Mutations in a nanobody designed against a Streptococcus cuniculi DUF1310 protein

The nanobody covered a mixed surface on its target, a DUF1310 family protein from Streptococcus cuniculi. The site comprised a largely hydrophobic strand, parts of nearby helices, a loop rich in small and polar residues, and a highly charged loop. All structures and binding effects described here came from computation, and none from experiment.

Target sequence: MCIIGALAGCGMNKENLTKEQQDRIVDEIIQNYTISSIQFTSFTKDRNTGSYYLKFTINDDEKLQTGLVFSHIEELDDVAYNIGLSPVENFAMLERKKGDMVQEKIDIRITYLGD

Starting nanobody sequence: QVQLQESGGGLVQAGGSLRLSCATSTHLDDLFVVAWFRQAPGKEREFVAVLKIASDSTDYANSVKNRFTISRDNAKNTVYLQMNSLKPEDTAVYYCAAFERGGPSLLGLSAYNWGQGTQVTVSS

Folding the sequences together gives this model.
């Protein structure tokens, strides 16, 4: 039985991200996608593998729930990384195409973890 | 999984030019991004350039901006890195890296499939 208040499954520890780290994720997403909103919903670490799982919902759309898996927390601090969202059939329509401008982040509604 | 093979490395004097090639085993339009990274002895692998396939947009590390150009030839399933005005600091093994559409949403270097690398040595 998993403990109090967490949506994490057994064997997963709830973790913290700064707002700055979440902002960098948004910065990377909008390099590749056009979105209206993002809601960060959970951040956990698997005790067995050491992998981090960051989950979020795009555009308040249940079909656009997804996440990122990564090995080291400091990977969130490097702007050289690129983010592709899965499954591709749900997110391909949101990909920026040739001629599309990168959005300004101020136009995106961001709901941070803990908000 | 996409296979990547780099070529075109070698020894060149400072101020010279080289063009690296990255041949891919798939059509380039099946990839999400293709990027170049490099690793000098005793240093961590660092980003050099990226080509985003759907938007055809590019980005570069500050240290190579205006000297290096990433480009592609779809007919040959090949991505290029044109390196001009080379400096001794550019000496490294250069790696081509890519990930395919439809893979898991991974962050960081584990998202890429990697080539074997090609050595670039810039003498002063």
């Amino acid at each position: 039985m998993c403990i109090i208040g967490a949506l994490a499954g057994c064997g997963m520890n709830k973790e913290n991200l700064t707002k700055e780290q979440q902002d960098r994720i948004v910065d990377e997403i909008i390099q590749n996608y056009t979105i209206s909103s993002i809601q960060f919903t959970s951040f956990t670490k698997d005790r067995n593998t050491g992998s981090y799982y960051l989950k979020f919902t795009i555009n308040d759309d249940e079909k656009l729930q997804t996440g990122l898996v990564f090995s080291h927390i400091e990977e969130l601090d490097d702007v050289a990384y690129n983010i592709g969202l899965s499954p591709v059939e749900n997110f391909a329509m949101l990909e920026r195409k040739k001629g599309d401008m990168v959005q300004e982040k101020i136009d995106i509604r961001i709901t941070y973890l803990g908000d | 999984q996409v296979q990547l093979q780099e070529s075109g490395g070698g020894l060149v004097q400072a101020g010279g030019s080289l063009r690296l090639s990255c041949a891919t085993s798939t059509h380039l339009d099946d990839l999400f991004v293709v990027a170049w990274f490099r690793q000098a002895p005793g240093k961590e692998r660092e980003f050099v350039a990226v080509l985003k396939i759907a938007s055809d947009s590019t980005d570069y590390a500050n240290s190579v901006k205006n000297r290096f150009t990433i480009s592609r030839d779809n007919a040959k399933n090949t991505v290029y890195l044109q390196m001009n005005s080379l400096k001794p600091e550019d000496t490294a093994v250069y790696y081509c890296a890519a990930f395919e559409r439809g893979g898991p949403s991974l962050l960081g270097l584990s998202a890429y499939n990697w080539g074997q690398g090609t050595q670039v040595t810039v003498s002063s």

Residues were numbered sequentially along each chain, without an antibody numbering scheme. All mutations were in the binder, and each variant was compared with its parent, the best design up to that point.

The first variant was Ser55Met+Leu107Gln. In CDR2, Ser55 lay against target Arg96, while Leu107 in CDR3 made a backbone hydrogen bond with target Val69 and rested on Phe70, Leu76 and Ile83. The pair was predicted to be severely damaging, and no reliable complex emerged. A polar amide probably suited the hydrophobic patch poorly, although Met55 may also have contributed.

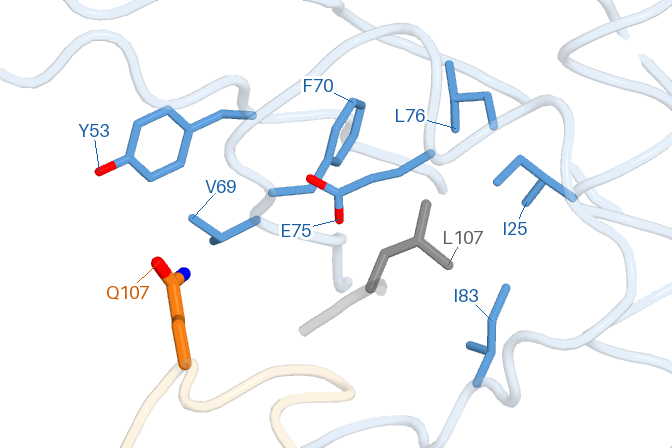
Leu107Gln overlaid on the parent's pose near target Phe70, Leu76 and Ile83, with the old side chain gray, the new one orange and target residues blue. The close-ups each come from a single predicted structure, whose polar contacts are dashed; some don't hold up in repeat predictions, and the text doesn't count them.

Arg101Leu replaced a CDR3 residue that formed a salt bridge with target Glu95. This single change was predicted to diminish binding sharply, leaving the nanobody's placement uncertain. Leucine cannot pair with a carboxylate, which suggested that the salt bridge was an important anchor.

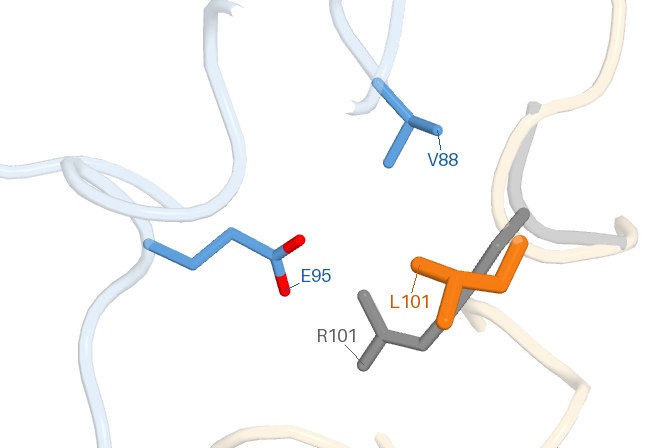
Arg101Leu overlaid on the parent's pose, with target Val88 and Glu95.

Phe99Arg altered a CDR3 ring that leaned on target Asn82. The modelled interface improved, and the variant became the parent. Arg99 donated a hydrogen bond to the backbone of target Asn82, which phenylalanine could not do. That gain apparently outweighed the loss of a hydrogen bond between binder Lys52 and target Asn32.

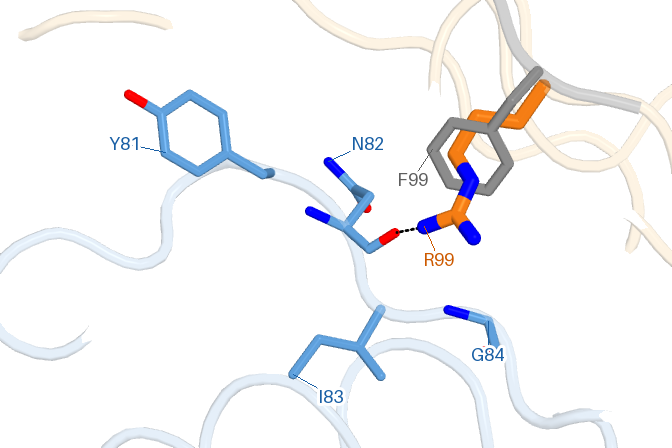
Phe99Arg beside target Tyr81, Asn82, Ile83 and Gly84.

Ser55Asn+Leu107Phe revisited the serine next to target Arg96 and the leucine on target Phe70, Glu75 and Ile83. It was a poorer predicted binder. Asn55 bonded to the backbone of target Arg96, and Phe107 reached Leu68 and Leu76, but the backbone bond to Val69 disappeared and binder Phe32 lost touch with target Glu95. Either larger side chain may have strained the fit despite the added contacts.

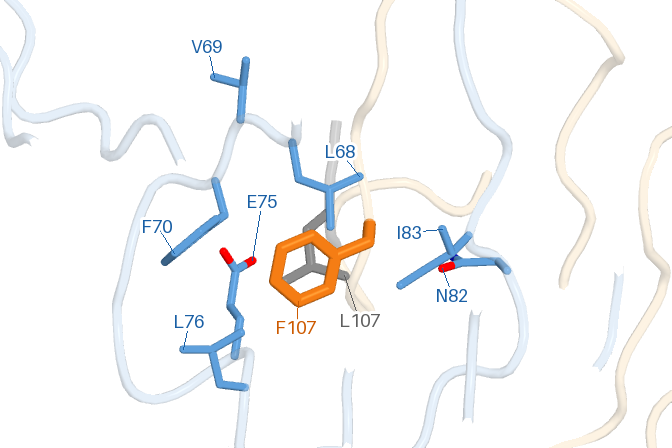
Leu107Phe among target Leu68, Val69, Phe70, Leu76 and Ile83.

In Phe32Asn+Gly103Pro, the original CDR1 phenylalanine contacted target Asn32, Tyr33, Ile83, Gly84 and Glu95, and the CDR3 glycine had begun with a backbone hydrogen bond to target Ser86. The combination was predicted to destabilize the complex greatly, and no dependable binding mode was found. Removal of the ring and stiffening of the loop were both plausible causes.

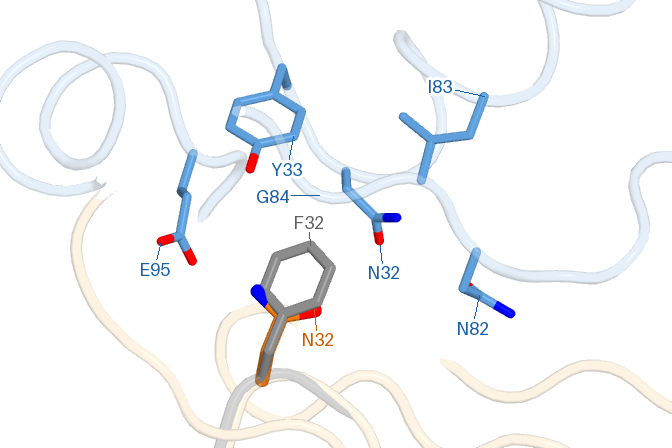
Phe32Asn overlaid on the parent's pose, with target Asn32, Tyr33, Ile83 and Glu95.

Ala54Leu+Ser105Asp changed two residues that made backbone hydrogen bonds, Ala54 with target Lys98 and Ser105 with target Val69. The modelled interface deteriorated markedly. Asp105 kept its backbone bond and added one to target Ser86, while Leu54 traded the Lys98 bond for contact with Glu95. Binder Phe32, Val33 and Ser55 each lost a contact. The cost may have come from burying a carboxylate beside the strand or from disturbing CDR2.

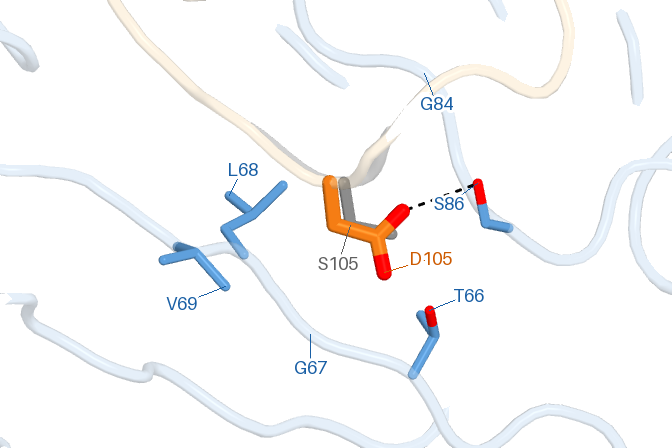
Ser105Asp near target Gly67, Leu68, Val69 and Ser86.

Lys52Arg+Ala54Arg targeted CDR2, where Lys52 only grazed target Gln31, Asn32 and Asn82, and Ala54 was bonded to the backbone of target Lys98. The pair was predicted to boost binding and was carried forward. Arg52 settled against target Gln31, and Arg54 formed a salt bridge with Glu95 and a hydrogen bond to the Ala92 backbone. Binder Gly108 and Tyr112 also gained hydrogen bonds to target Asn82 and Ala80, respectively. The long, charged side chains probably suited this polar edge, though their separate effects were unresolved.

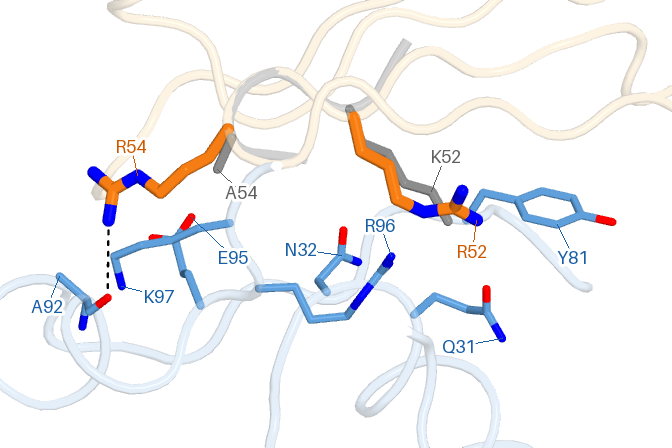
Lys52Arg and Ala54Arg with target Gln31, Ala92, Glu95 and Lys97.

Phe32Trp+Arg54Ile+Arg99Trp+Ser105Phe replaced residues that touched target Tyr33 and Ile83, Glu95, Asn82, and Gly67 to Val69, respectively. The result was a far poorer predicted binder with no trustworthy docked structure. Three bulkier rings and the removal of several polar bonds offered many explanations, and none could be singled out.

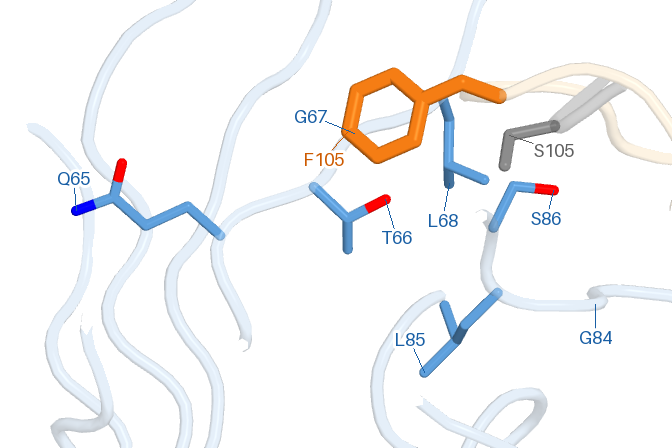
Ser105Phe overlaid on the parent's pose, with target Gly67, Leu68, Gly84 and Ser86.

Ser55Thr added one methyl group to a residue lying against target Arg96 and Lys97. It was predicted to be highly damaging. Thr55 kept both contacts, but binder Phe32, Val50 and Arg54 lost interactions with target Glu95, Tyr81 and Ala92, respectively. The local contacts did not explain the effect, though the position may have lacked room for anything larger than serine.

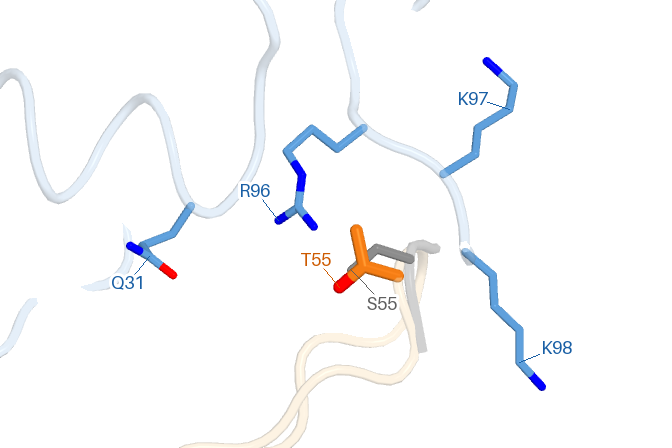
Ser55Thr beside target Arg96, Lys97 and Lys98.

Val33Met lengthened a CDR1 side chain that touched target Asn82. The mutation was predicted to diminish binding. Met33 reached no new partner, binder Tyr112 lost its hydrogen bond to target Ala80, and binder Arg54 came close to the similarly charged target Lys97. The extra length may have displaced neighboring residues.

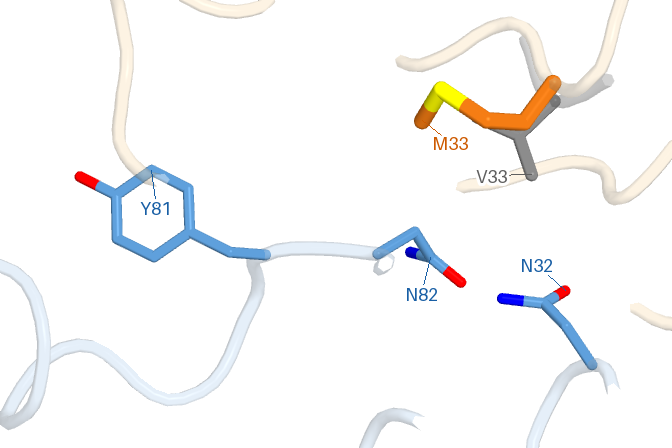
Val33Met with target Asn32, Tyr81 and Asn82.

Leu107Met concerned the leucine that bonded to the target Val69 backbone and sat on Phe70, Glu75, Leu76 and Ile83. It was predicted to be tolerated, with essentially no change, and the parent was retained. Met107 lacked the backbone bond but still covered the hydrophobic patch, now including target Leu68. A flexible nonpolar chain of similar size seemed an adequate substitute.

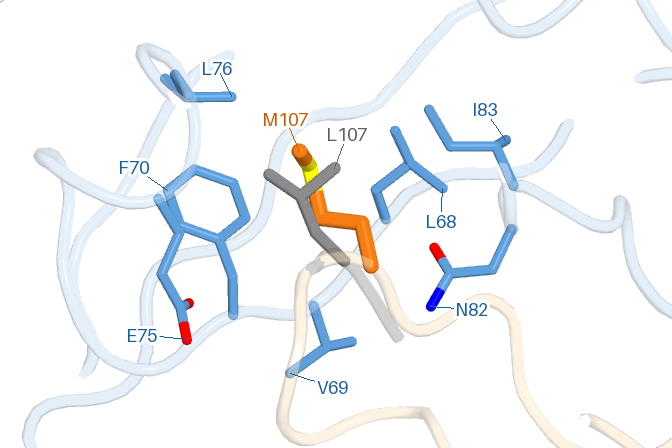
Leu107Met among target Leu68, Phe70, Leu76 and Ile83.

Tyr112Gly removed a CDR3 side chain that lay on target Ala80 and Asn82 and hydrogen-bonded to the Ala80 backbone. The modelled interface deteriorated severely. Gly112 made no lasting contact, and binder Leu107 lost its backbone bond to target Val69. The tyrosine probably both gripped the target and braced CDR3.

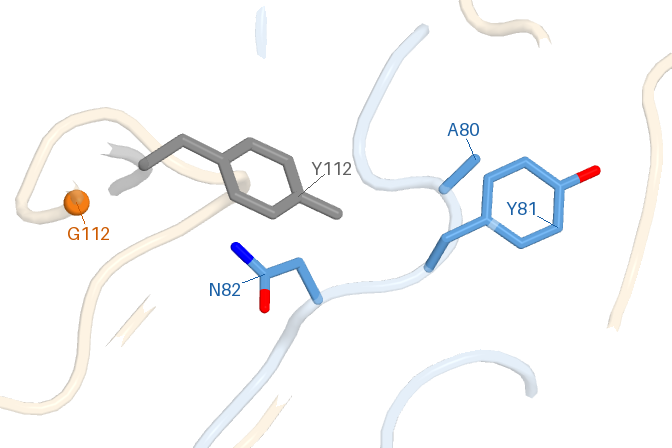
Tyr112Gly beside target Ala80, Tyr81 and Asn82.

Phe32Asp+Arg54Tyr+Ser55Thr+Ala111Asp changed the ring on target Tyr33 and Ile83, the arginine paired with Glu95, the serine by Arg96 and an alanine that brushed Asn82. The set was predicted to destabilize the complex strongly, and no credible pose remained. Ser55Thr had already been unfavorable alone, and an aspartate near target Glu95 may have added repulsion.

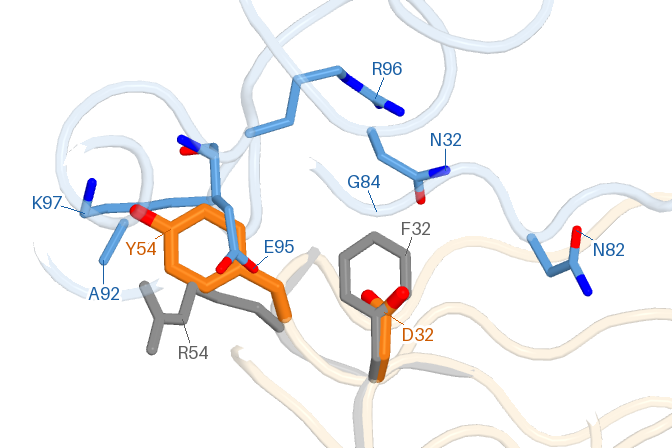
Phe32Asp and Arg54Tyr overlaid on the parent's pose, with target Asn32, Gly84, Glu95 and Lys97.

Gly102Asp+Ser105Pro+Leu107Ile+Leu109Ser fell entirely within CDR3. Gly102 and Leu109 made only glancing contact with target Val88 and Ala80, respectively. Ser105 bonded to target Gly67, Val69, Gly84 and Ser86, and Leu107 occupied the hydrophobic patch. The combination was predicted to be advantageous and became the parent. Ser109 formed backbone and side-chain hydrogen bonds with target Asp78, and Ile107 added contact with Leu68 while losing the Val69 bond. Pro105 kept only its backbone bond to target Val69, and Asp102 stayed peripheral. The new polar anchor and a stiffer loop may have compensated for the lost bonds, but no mutation could be credited alone.

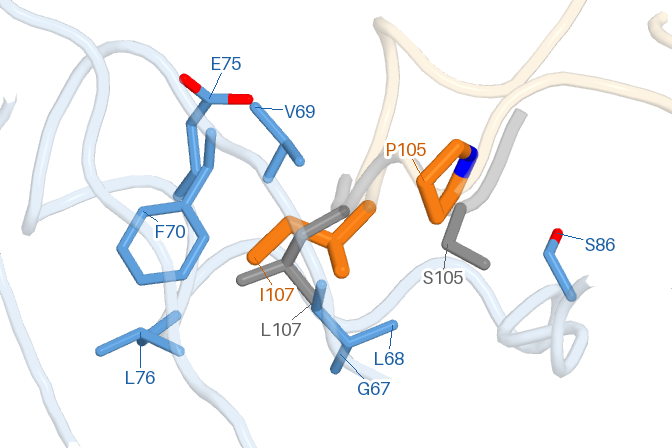
Ser105Pro and Leu107Ile with target Leu68, Val69, Phe70, Leu76 and Ser86.

Arg101Tyr+Ile107Pro+Gly108Ala+Ser109Asp altered residues that engaged target Glu95, the Phe70 patch, Asn82 and Asp78, respectively. It was a much poorer predicted binder, and the nanobody shifted on the target. Tyr101 moved to target His72, Pro107 and Asp109 moved to Ser86, and Ala108 made little contact. Losing several anchors together probably dislodged the loop.

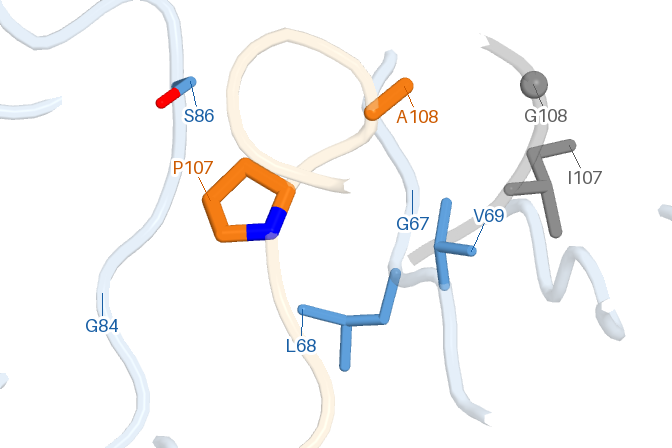
Ile107Pro and Gly108Ala near target Gly67, Val69 and Ser86, with the parent overlaid on the variant's pose.

In Arg52Gln+Ala111Ser, the original arginine rested on target Gln31 near the like charge of Arg96, and the alanine skimmed target Asn82. The modelled interface deteriorated. Ser111 bonded to target Asn82 and binder Ser57 to Arg96, but Gln52 hardly reached the target. The packing of Arg52 may have been worth more than the relief of charge repulsion.

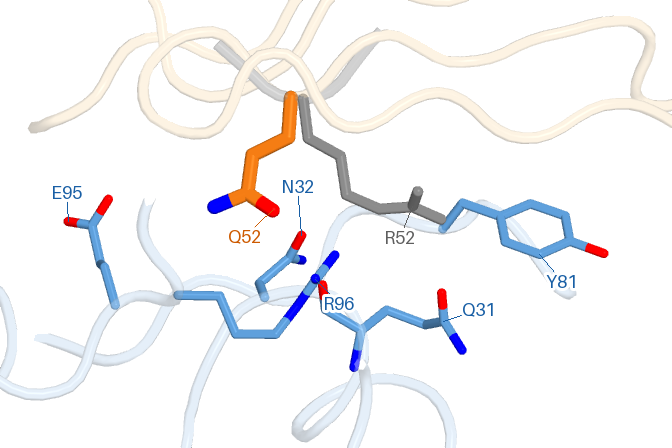
Arg52Gln with target Gln31, Asn32 and Arg96.

Ser55Thr+Arg99Ala combined changes at the serine against target Arg96 and Lys97 and the arginine bonded to target Asn82. The pair was predicted to diminish binding greatly. Thr55 retained only the Arg96 contact, and Ala99 was too short to hold Asn82. Given the earlier effect of Ser55Thr alone, the share due to Arg99Ala was unclear.

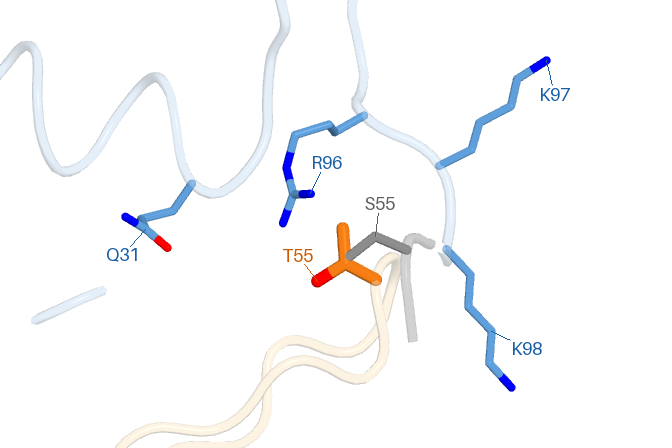
Ser55Thr in this double mutant, near target Arg96, Lys97 and Lys98.

Arg54Ala+Asp102Gly+Pro105Ser+Ile107Leu restored four starting residues. In the parent, these positions touched target Glu95 and Lys97, the edge of Val88, the Val69 backbone and the hydrophobic patch, respectively. The reversion was predicted to destabilize the complex. Ser105 and Leu107 recovered hydrogen bonds, but Leu107 covered less of the patch, Ala54 lost target Lys97, and binder Ser109 lost its backbone bond to target Asp78. Ser109 therefore seemed to depend on at least one of the reverted residues for its full contribution.

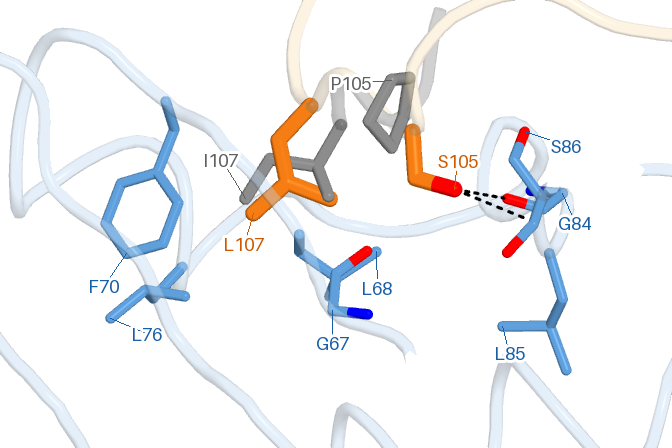
Pro105Ser and Ile107Leu with target Gly67, Leu68, Phe70, Leu76 and Ser86.

Ser55Trp+Ser57Trp+Ser109Tyr+Ala111Leu enlarged four small residues. Ser55 contacted target Arg96 and Lys97, Ser109 bonded to Asp78, and Ser57 and Ala111 lightly touched Arg96 and Asn82, respectively. The set was predicted to be very damaging. Trp55 extended to target Lys98 and Trp57 to Tyr81, but the Asp78 bonds vanished, Leu111 made no stable contact, and binder Val33 and Arg52 lost their packing. The added bulk probably prevented a close fit.

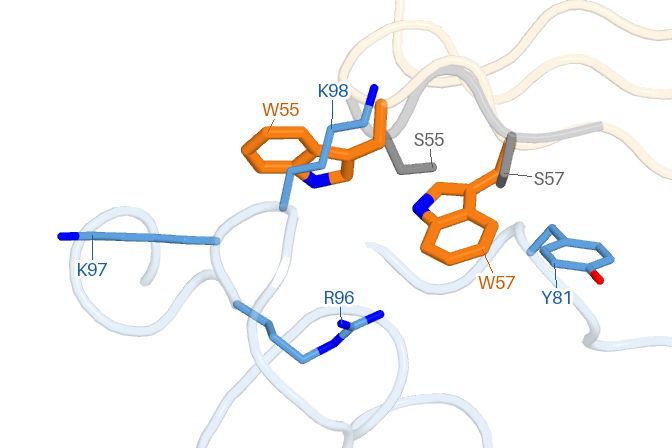
Ser55Trp and Ser57Trp near target Tyr81, Arg96 and Lys98, with the parent overlaid on the variant's pose.

The best design overall carried Lys52Arg+Ala54Arg+Phe99Arg+Gly102Asp+Ser105Pro+Leu107Ile+Leu109Ser. It was a far better predicted binder than the starting nanobody, and its interface was modelled with confidence.

Final nanobody sequence: QVQLQESGGGLVQAGGSLRLSCATSTHLDDLFVVAWFRQAPGKEREFVAVLRIRSDSTDYANSVKNRFTISRDNAKNTVYLQMNSLKPEDTAVYYCAARERDGPPLIGSSAYNWGQGTQVTVSS

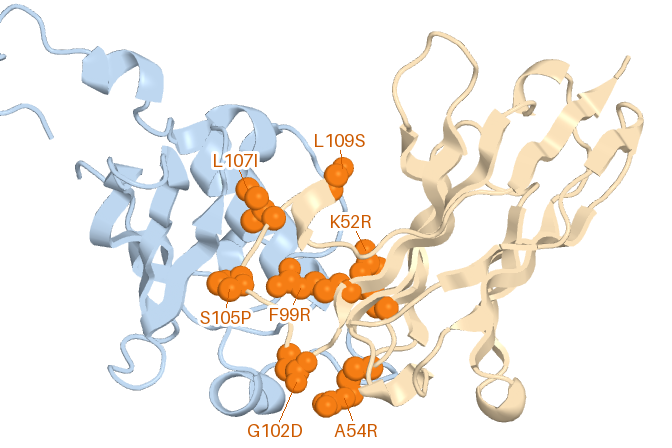
The final complex, with the target pale blue, the binder pale orange and side chains that differ from the start shown as orange spheres.

Taken together, the predictions favored a medium-sized aliphatic residue at binder position 107, on target Leu68, Phe70, Leu76 and Ile83, next to a backbone hydrogen bond from position 105 to target Val69. Single mutations gave the clearest support to Arg101 for target Glu95, Arg99 for the Asn82 backbone, Tyr112 for Ala80, Val33 by Asn82 and Ser55 beside Arg96 and Lys97. Combined mutations suggested keeping Phe32 on target Tyr33 and Ile83, arginines at binder positions 52 and 54, and a small hydrogen-bond donor at 109 for target Asp78. The predictions argued against enlarging binder positions 33 and 55, removing the charge at 101 or the ring at 112, and, less certainly, placing polar residues at 32 or 107 or adding several bulky side chains at once.